# Mutations in a nanobody against an ArsR family regulator

The target is an ArsR family transcriptional regulator from Sebaldella termitidis.

Target sequence: MEQILGEKMINKKEITELAELFKIFSSETRLKILYLLIDTEMCVHDIAKLINMNQSAVSHQLAVLREAHLVRYERKGRVLFYSLKKSYVRKVLTQIIETKNSEVEK

Starting nanobody (VHH), numbered sequentially along the chain: EVQLQASGGGLVQAGGSLRLSCAASRSTFGTLVQGWYRQAPGKQRELVASIYIFGQTDYPDSVKGRFAISRDNAENTVYLQMNSLKPEDTAVYYCNTLGGRGRTFWGQGTQVTVSS

Computed backbone of the complex, before any changes:
């Protein structure tokens, strides 16, 4: 396989979609929510407690994430459990954090 | 698999201070809550400090203002600073970690004895 730089051309539509994705990631609150969902599913109550926000504020942010197709929910009894919809979100978040930690040491 | 090791206990006079450490064998990425618990003989284990994934801390009234939990993610270590110690603080102290899938990991306890 050739190196990433020479393997694929990115088109204008893909660049626009990438820009929209980073707009979603630009929120501290949304990043915290996505980070909590990396390895598990969670209801609004638990997310709200872990990020120290009221439930209605968390629900608003989850709606933004759901409209961006980054999270989904599943009903279990009377409670909605949210999880990541896109597997690449885990990789992006973990890779960026790990890379930044290594560069800080330099 | 995370292994936890609590240390720093000992004998101290009332009014004194101790600092407990809880070292993790691996990075605690994905940890939701880390906590310190204590258990005196014949009593139930009780929570004395929590630190949440984004840094919020919480304490029961019995230790609020005297105990402080902190975390050093670079060293994978959680601390409990205990000040103004009282004989009623005598117990075995345990640390734990709650992960994202509801998995709880407990460390070995460390004895704290506060003499009058």
């Amino acid at each position: 396989m050739e190196q990433i730089l020479g393997e694929k051309m990115i088109n204008k539509k893909e660049i626009t979609e990438l820009a929209e994705l980073f707009k979603i990631f630009s929120s501290e609150t949304r990043l915290k929510i996505l980070y909590l969902l990396i390895d598990t599913e969670m209801c609004v109550h638990d997310i709200a407690k872990l990020i120290n926000m009221n439930q209605s504020a968390v629900s608003h942010q989850l709606a933004v994430l759901r409209e961006a197709h980054l999270v989904r929910y599943e009903r279990k009894g009377r409670v909605l459990f949210y999880s990541l919809k896109k597997s690449y979100v885990r990789k992006v978040l973990t890779q960026i954090i790990e890379t930044k930690n290594s560069e800080v040491e330099k | 698999e995370v292994q936890l090791q609590a240390s720093g206990g000992g004998l101290v006079q009332a009014g004194g201070s101790l600092r407990l450490s809880c070292a993790a064998s691996r990075s605690t990425f994905g940890t939701l809550v880390q906590g310190w618990y204590r258990q005196a003989p014949g009593k139930q284990r009780e929570l004395v400090a929590s630190i949440y994934i984004f840094g919020q801390t919480d304490y029961p009234d019995s230790v609020k203002g005297r105990f402080a939990i902190s975390r050093d993610n670079a060293e994978n270590t959680v601390y409990l600073q205990m000040n103004s110690l009282k004989p009623e603080d005598t117990a075995v102290y345990y640390c734990n970690t709650l992960g994202g899938r509801g998995r709880t990991f407990w460390g070995q306890g460390t004895q704290v004895t506060v003499s009058s």

None of these binders has been made or assayed, so all structures and binding effects are predictions.

Trial 1. The starting design serves as the template, the best design so far, and receives Q56S in CDR2. Binder Q56 rests against target N52. The mutation is disfavored by the calculation, and the template stays as it is. The variant cannot be placed reliably on the target, so its contacts are unknown. Serine is still polar but much shorter than glutamine, and it may fail to reach N52.

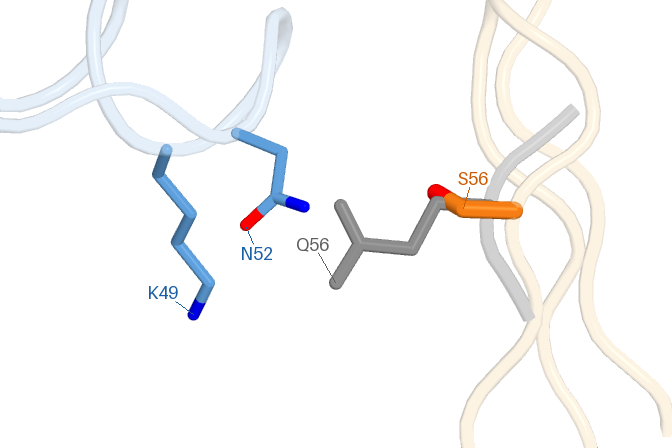
Q56S overlaid on the template's pose near target K49 and N52, with the old side chain in gray, the new one in orange and target residues in blue. The close-ups each come from a single predicted structure, whose polar contacts are dashed; the text follows the consensus of the predictions, so the two can differ.

Trial 2. F54V puts a small, branched side chain in place of the CDR2 ring that lies against target K32, L36 and I51. The variant underperforms in silico and is dropped. No dependable binding geometry emerges. These helical target residues offer a nonpolar surface, including the hydrocarbon stem of the lysine, and valine probably covers too little of it.

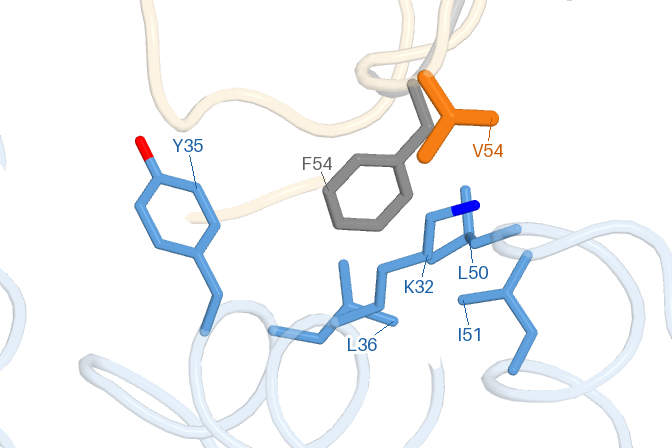
F54V superimposed on the template's pose, with target K32, Y35, L36, L50 and I51.

Trial 3. I53L alters the neighboring CDR2 residue, which contacts target Y35 and L36. The predicted effect is negative. The variant's position on the target is uncertain. Leucine matches isoleucine in size and is similarly hydrophobic, so the result suggests that shape matters here, perhaps the branch close to the backbone.

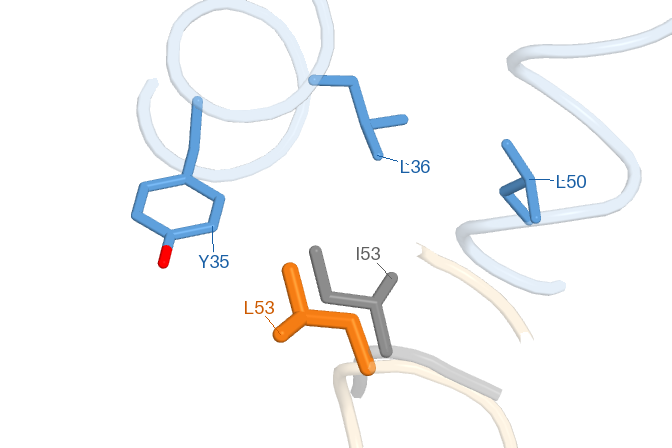
I53L laid onto the template's pose beside target Y35, L36 and L50.

Trial 4. I53R brings a long, positively charged side chain to the same site, where isoleucine meets target Y35 and L36. It is predicted to diminish binding, and I53 stays. There is no trustworthy complex to inspect. Arginine can lie against a tyrosine ring, but its length and charge may be hard to accommodate where a compact hydrocarbon fits.

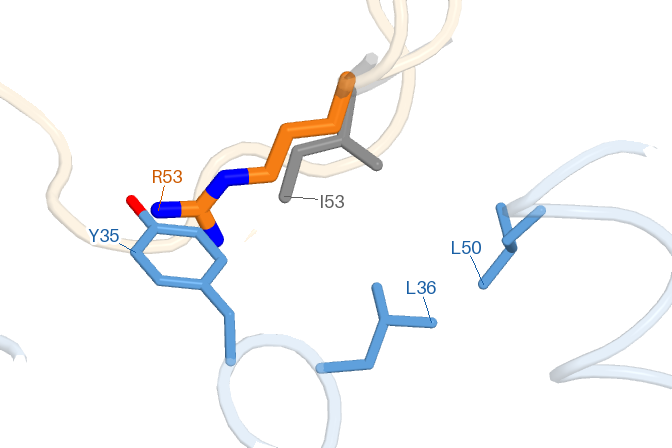
I53R in the template's pose, shown with target Y35, L36 and L50.

Trial 5. F54L exchanges the ring that touches target K32, L36 and I51 for an aliphatic side chain larger than valine. The calculation disfavors it, leaving the template unchanged. The binding mode is unresolved. A plausible reading is that hydrophobicity alone is insufficient and that this patch suits the broad, flat face of phenylalanine.

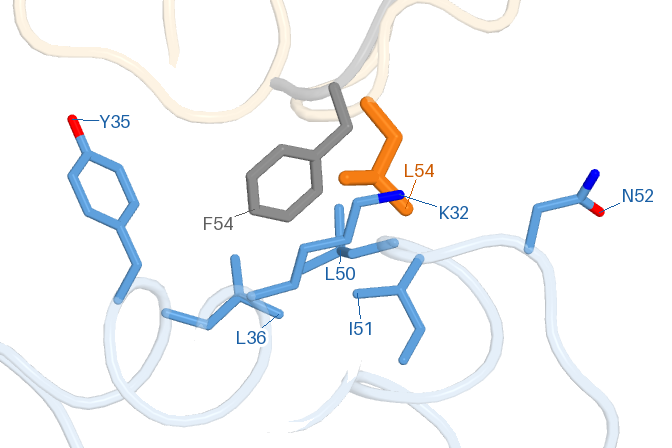
F54L overlaid on the template's pose among target K32, Y35, L36, L50, I51 and N52.

Trial 6. G30T adds a side chain in CDR1, where glycine only grazes target Y35. The variant outperforms the template in silico and replaces it. Binder T30 settles against Y35, and its backbone forms a hydrogen bond to target D39. Meanwhile, binder F29 loses its contacts with target Y35 and T94. The new interactions may outweigh that loss, and threonine may also steady the loop by allowing fewer backbone conformations than glycine.

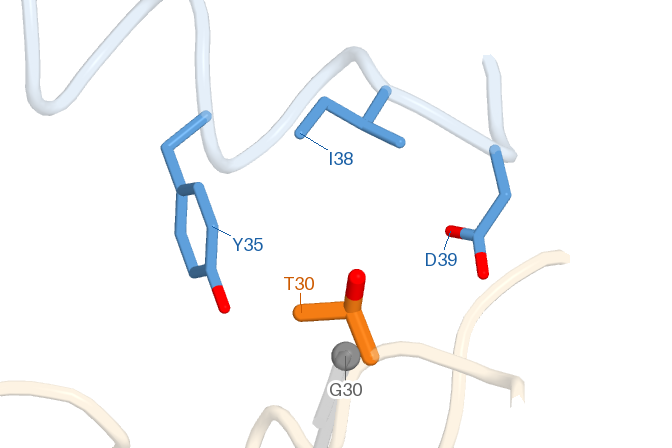
G30T with target Y35, I38 and D39.

Trial 7. On the template carrying T30, G100K places a lysine in CDR3, where glycine makes only marginal contact with target T40. The mutation is predicted to boost binding and is carried forward. Binder K100 forms hydrogen bonds to the backbone of target Y35, L36 and I38, and lies along L36 and T40. Here a target helix gives way to a loop, an arrangement that typically leaves carbonyl oxygens free, so the lysine's ammonium group likely caps the helix end. Elsewhere, binder T30 gives up its contacts with target Y35 and D39, and the backbone of binder R101 loses a hydrogen bond to target T40.

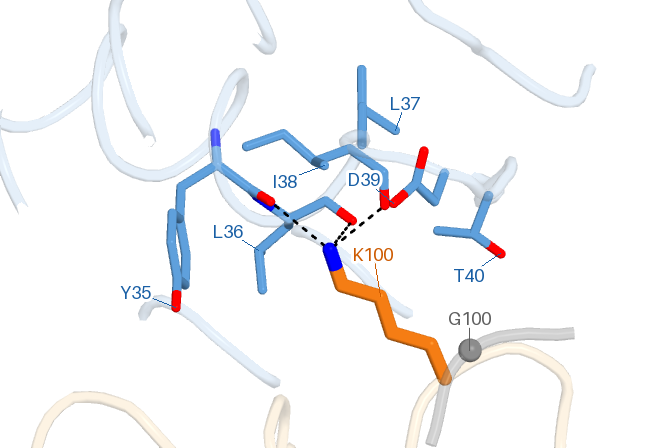
G100K beside the target stretch from Y35 to T40.

Trial 8. F54V is now applied to the template containing T30 and K100, in which F54 still sits against target K32, L36 and I51. The predicted effect is strongly negative. The variant has no well-defined placement. The added CDR3 contacts apparently cannot make up for shrinking the CDR2 ring to a valine.

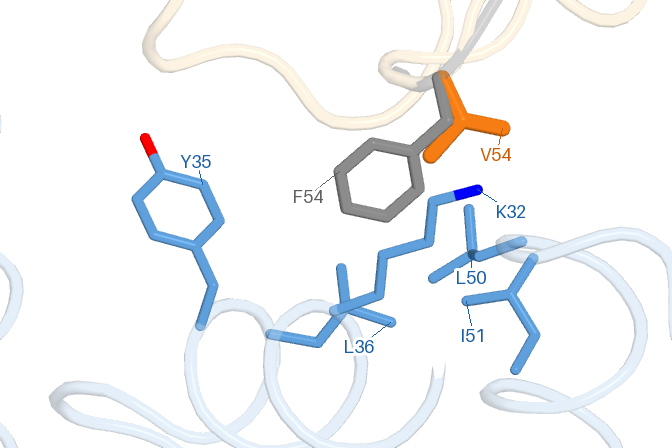
F54V superimposed on the K100 template's pose, near target K32, Y35, L36, L50 and I51.

Trial 9. L32M swaps the branched CDR1 leucine, which touches target M42 and L50, for an unbranched side chain of similar volume. It underperforms in silico by a wide margin and is set aside. The modelled complex is too uncertain for its contacts to be read. Methionine is longer and more flexible, and it may fill the space between these nonpolar residues less snugly.

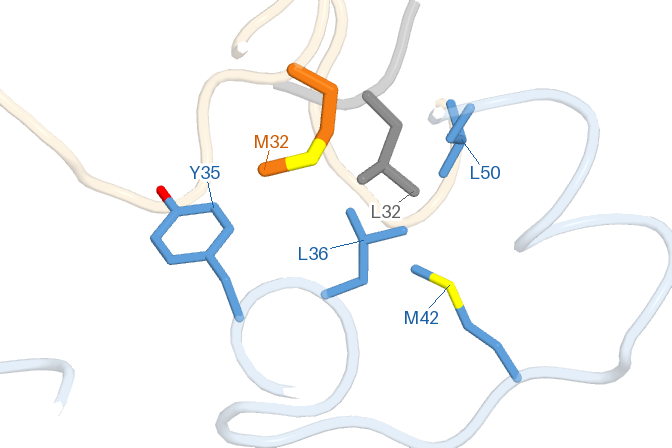
L32M with target Y35, L36, M42 and L50.

Trial 10. Q56H introduces an imidazole ring in CDR2. In the current template, Q56 both leans on target N52 and forms a hydrogen bond with it. The mutation is favored by the calculation and joins T30 and K100 in the template. H56 trades that bond for one to the backbone of target K49, and it packs against both L50 and N52. Binder F54 also gains contact with target Y35. Histidine seems to suit this helix-to-loop junction because it combines enough reach for a polar interaction with a flat surface for packing.

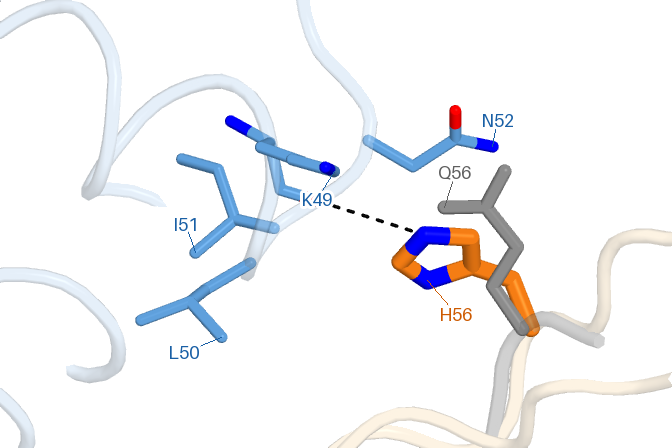
Q56H next to target K49, L50, I51 and N52.

Trial 11. Y52N replaces the CDR2 tyrosine lying across target K49 and L50 with a short amide. It is predicted to diminish binding sharply, so Y52 stays. Binder N52 makes a hydrogen bond to the backbone of target L50, but the ring's packing is gone. Binder I53 loses target L36 and binder F54 loses target Y35, while binder F29 regains target T94. The new bond may draw CDR2 into an arrangement that compromises the neighboring hydrophobic contacts.

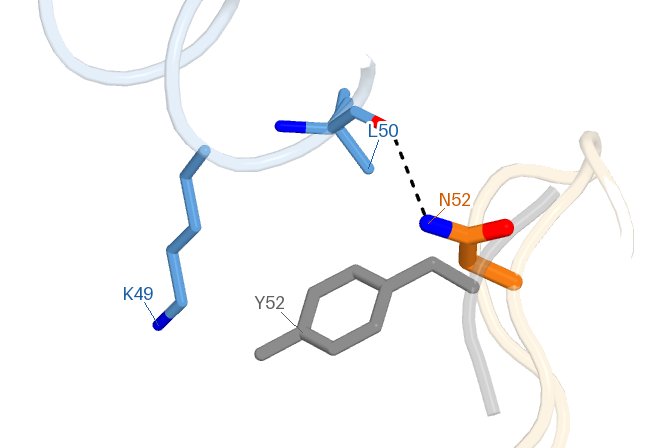
Y52N with target K49 and L50.

Trial 12. F54Y adds a hydroxyl to the ring that now contacts target K32, Y35, L36 and I51. The calculation strongly disfavors the change. Y54 keeps K32, L36 and I51 and forms a hydrogen bond to the K32 backbone, but neither it nor binder I53 rests on target Y35 any longer. Accommodating the hydroxyl probably shifts the ring and its neighbor, at a cost that the added bond does not repay.

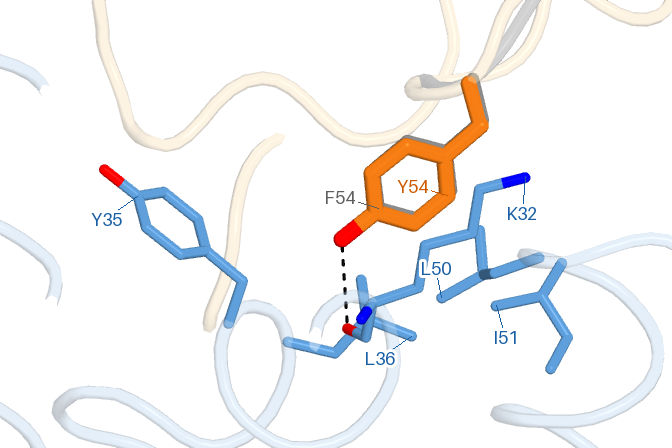
F54Y among target K32, Y35, L36, L50 and I51.

Trial 13. L32I moves the branch point of the CDR1 side chain that spans target M42 and L50. The predicted effect is negative, and the template keeps leucine. Binder I32 still touches L50 but no longer reaches M42. Branching nearer the backbone likely leaves too little bulk at the tip to meet both residues.

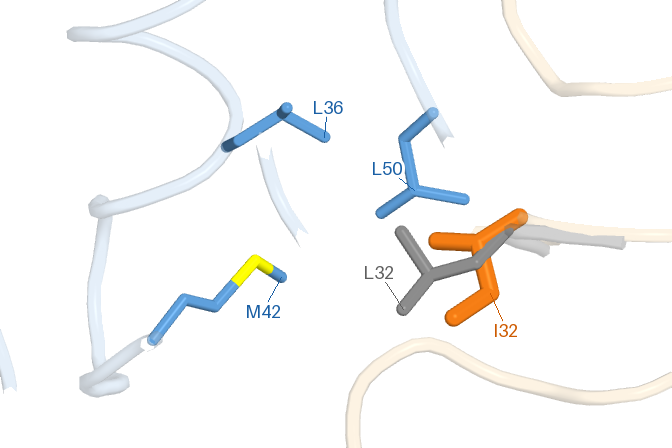
L32I beside target L36, M42 and L50.

Trial 14. L32Q puts a polar amide at the same position, where leucine contacts target M42 and L50. The variant markedly underperforms in silico. No reliable arrangement of the complex is found. Glutamine shares methionine's longer, flexible shape, and its amide would probably lack hydrogen bond partners between these hydrophobic side chains.

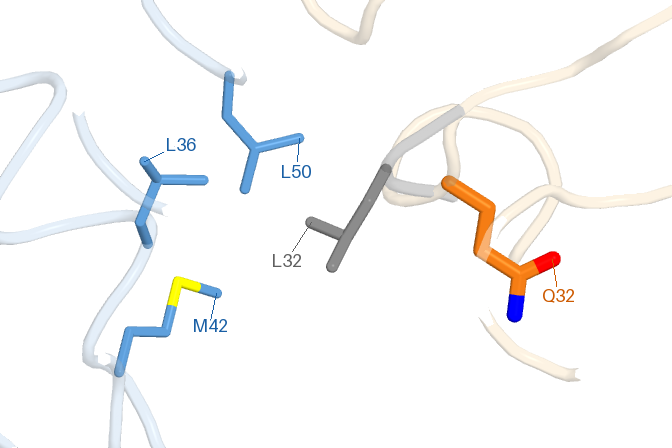
L32Q laid onto the template's pose, with target L36, M42 and L50.

Trial 15. R101S shortens the CDR3 residue whose side chain donates a hydrogen bond to the backbone of target D39. It is predicted to diminish binding and is not kept. S101 makes no persistent contact with the target. Serine appears too short to bridge the gap, and removing a positive charge near an acidic loop may add to the cost.

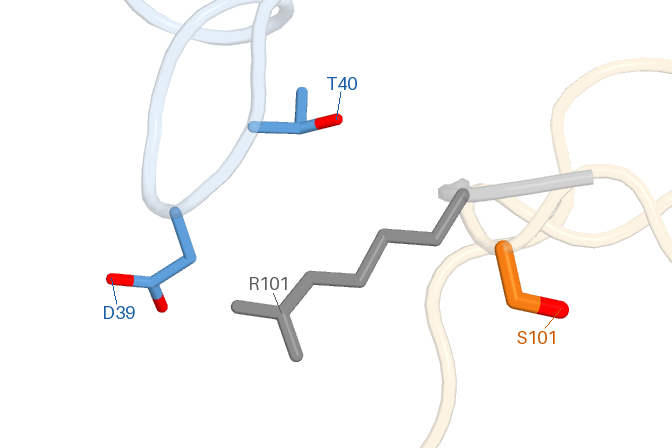
R101S with target D39 and T40.

Trial 16. F54L is made on the template carrying T30, H56 and K100, where the ring meets target K32, Y35, L36 and I51. It is heavily disfavored by the calculation. The variant's placement is again doubtful, so contacts cannot explain the result directly. As in trial 5, leucine presumably cannot reproduce the surface of the ring.

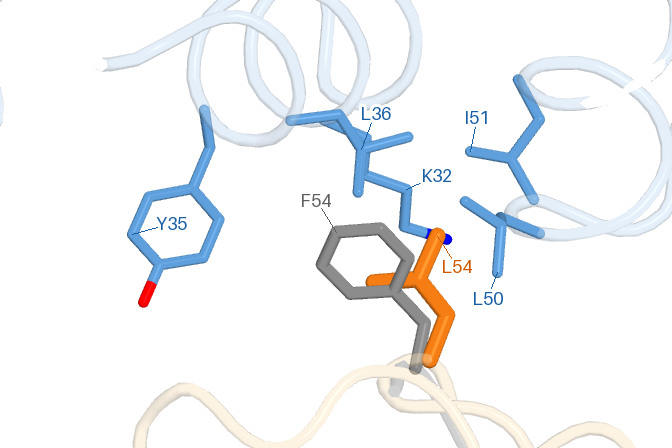
F54L overlaid on the H56 template's pose, near target K32, Y35, L36, L50 and I51.

Trial 17. Y52A trims the side chain covering target K49 and L50 to a methyl group. The variant underperforms in silico, though less severely than Y52N. Binder A52 only brushes L50, and binder L32 loses contact with target M42. Both substitutions point to the value of the tyrosine's packing. Alanine may cost less because it leaves the contacts of binder I53 and F54 intact.

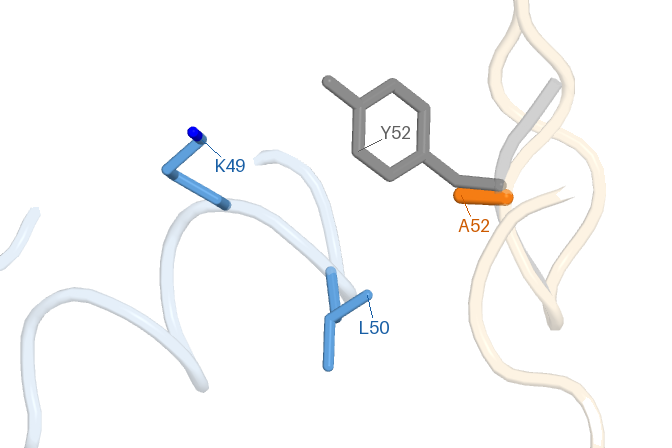
Y52A next to target K49 and L50.

Trial 18. F54Q sets a flexible, polar side chain where phenylalanine touches target K32, Y35, L36 and I51. The predicted effect is large and negative, and F54 is retained. The variant yields no credible binding geometry. Glutamine lacks the ring's shape, and burying its amide against a largely nonpolar patch is likely to be costly.

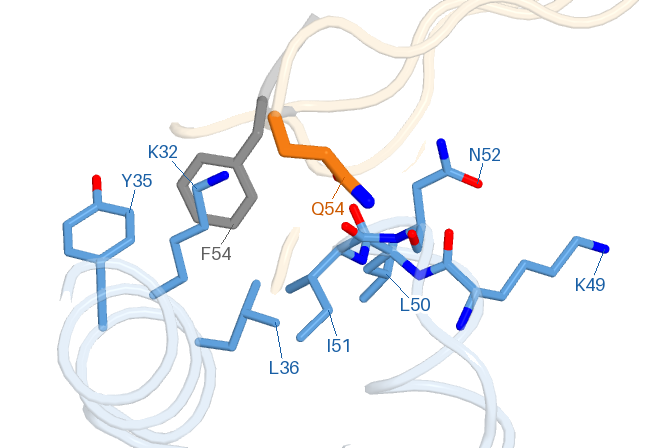
F54Q superimposed on the template's pose, with target K32, Y35, L36 and K49 through N52.

The best design overall is the template from trial 10, which carries G30T, Q56H and G100K. It far outperforms the starting nanobody in silico, and its interface is predicted with confidence.

Final sequence: EVQLQASGGGLVQAGGSLRLSCAASRSTFTTLVQGWYRQAPGKQRELVASIYIFGHTDYPDSVKGRFAISRDNAENTVYLQMNSLKPEDTAVYYCNTLGKRGRTFWGQGTQVTVSS

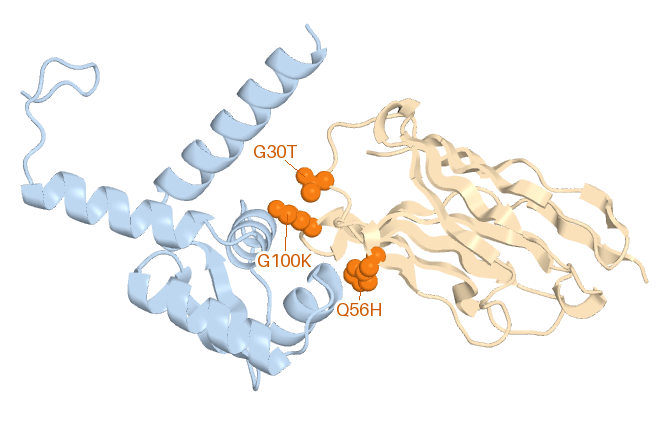
The whole final complex, with the target in pale blue, the binder in pale orange and the side chains that differ from the start as orange spheres.

Against this target, the predictions favor a closely fitted hydrophobic center. On the binder, that means leucine at 32 against target M42 and L50, tyrosine at 52 across K49 and L50, isoleucine at 53 on Y35 and L36, and phenylalanine at 54 on K32, Y35, L36 and I51.

Around that center, they favor polar side chains long enough to reach the target's backbone: binder H56 to target K49, binder K100 to the helix end at Y35, L36 and I38, and binder R101 to D39. Threonine is also preferred to glycine at binder position 30, although its direct contacts disappear once K100 is present, and its contribution after that is untested.

The calculations argue against shortening binder positions 52, 54, 56 or 101, and against adding polarity at 32, 53 or 54. Even conservative swaps such as L32M, L32I, I53L and F54Y are disfavored. New hydrogen bonds are expected to help binding when the central packing survives, and are best avoided when they come at its expense.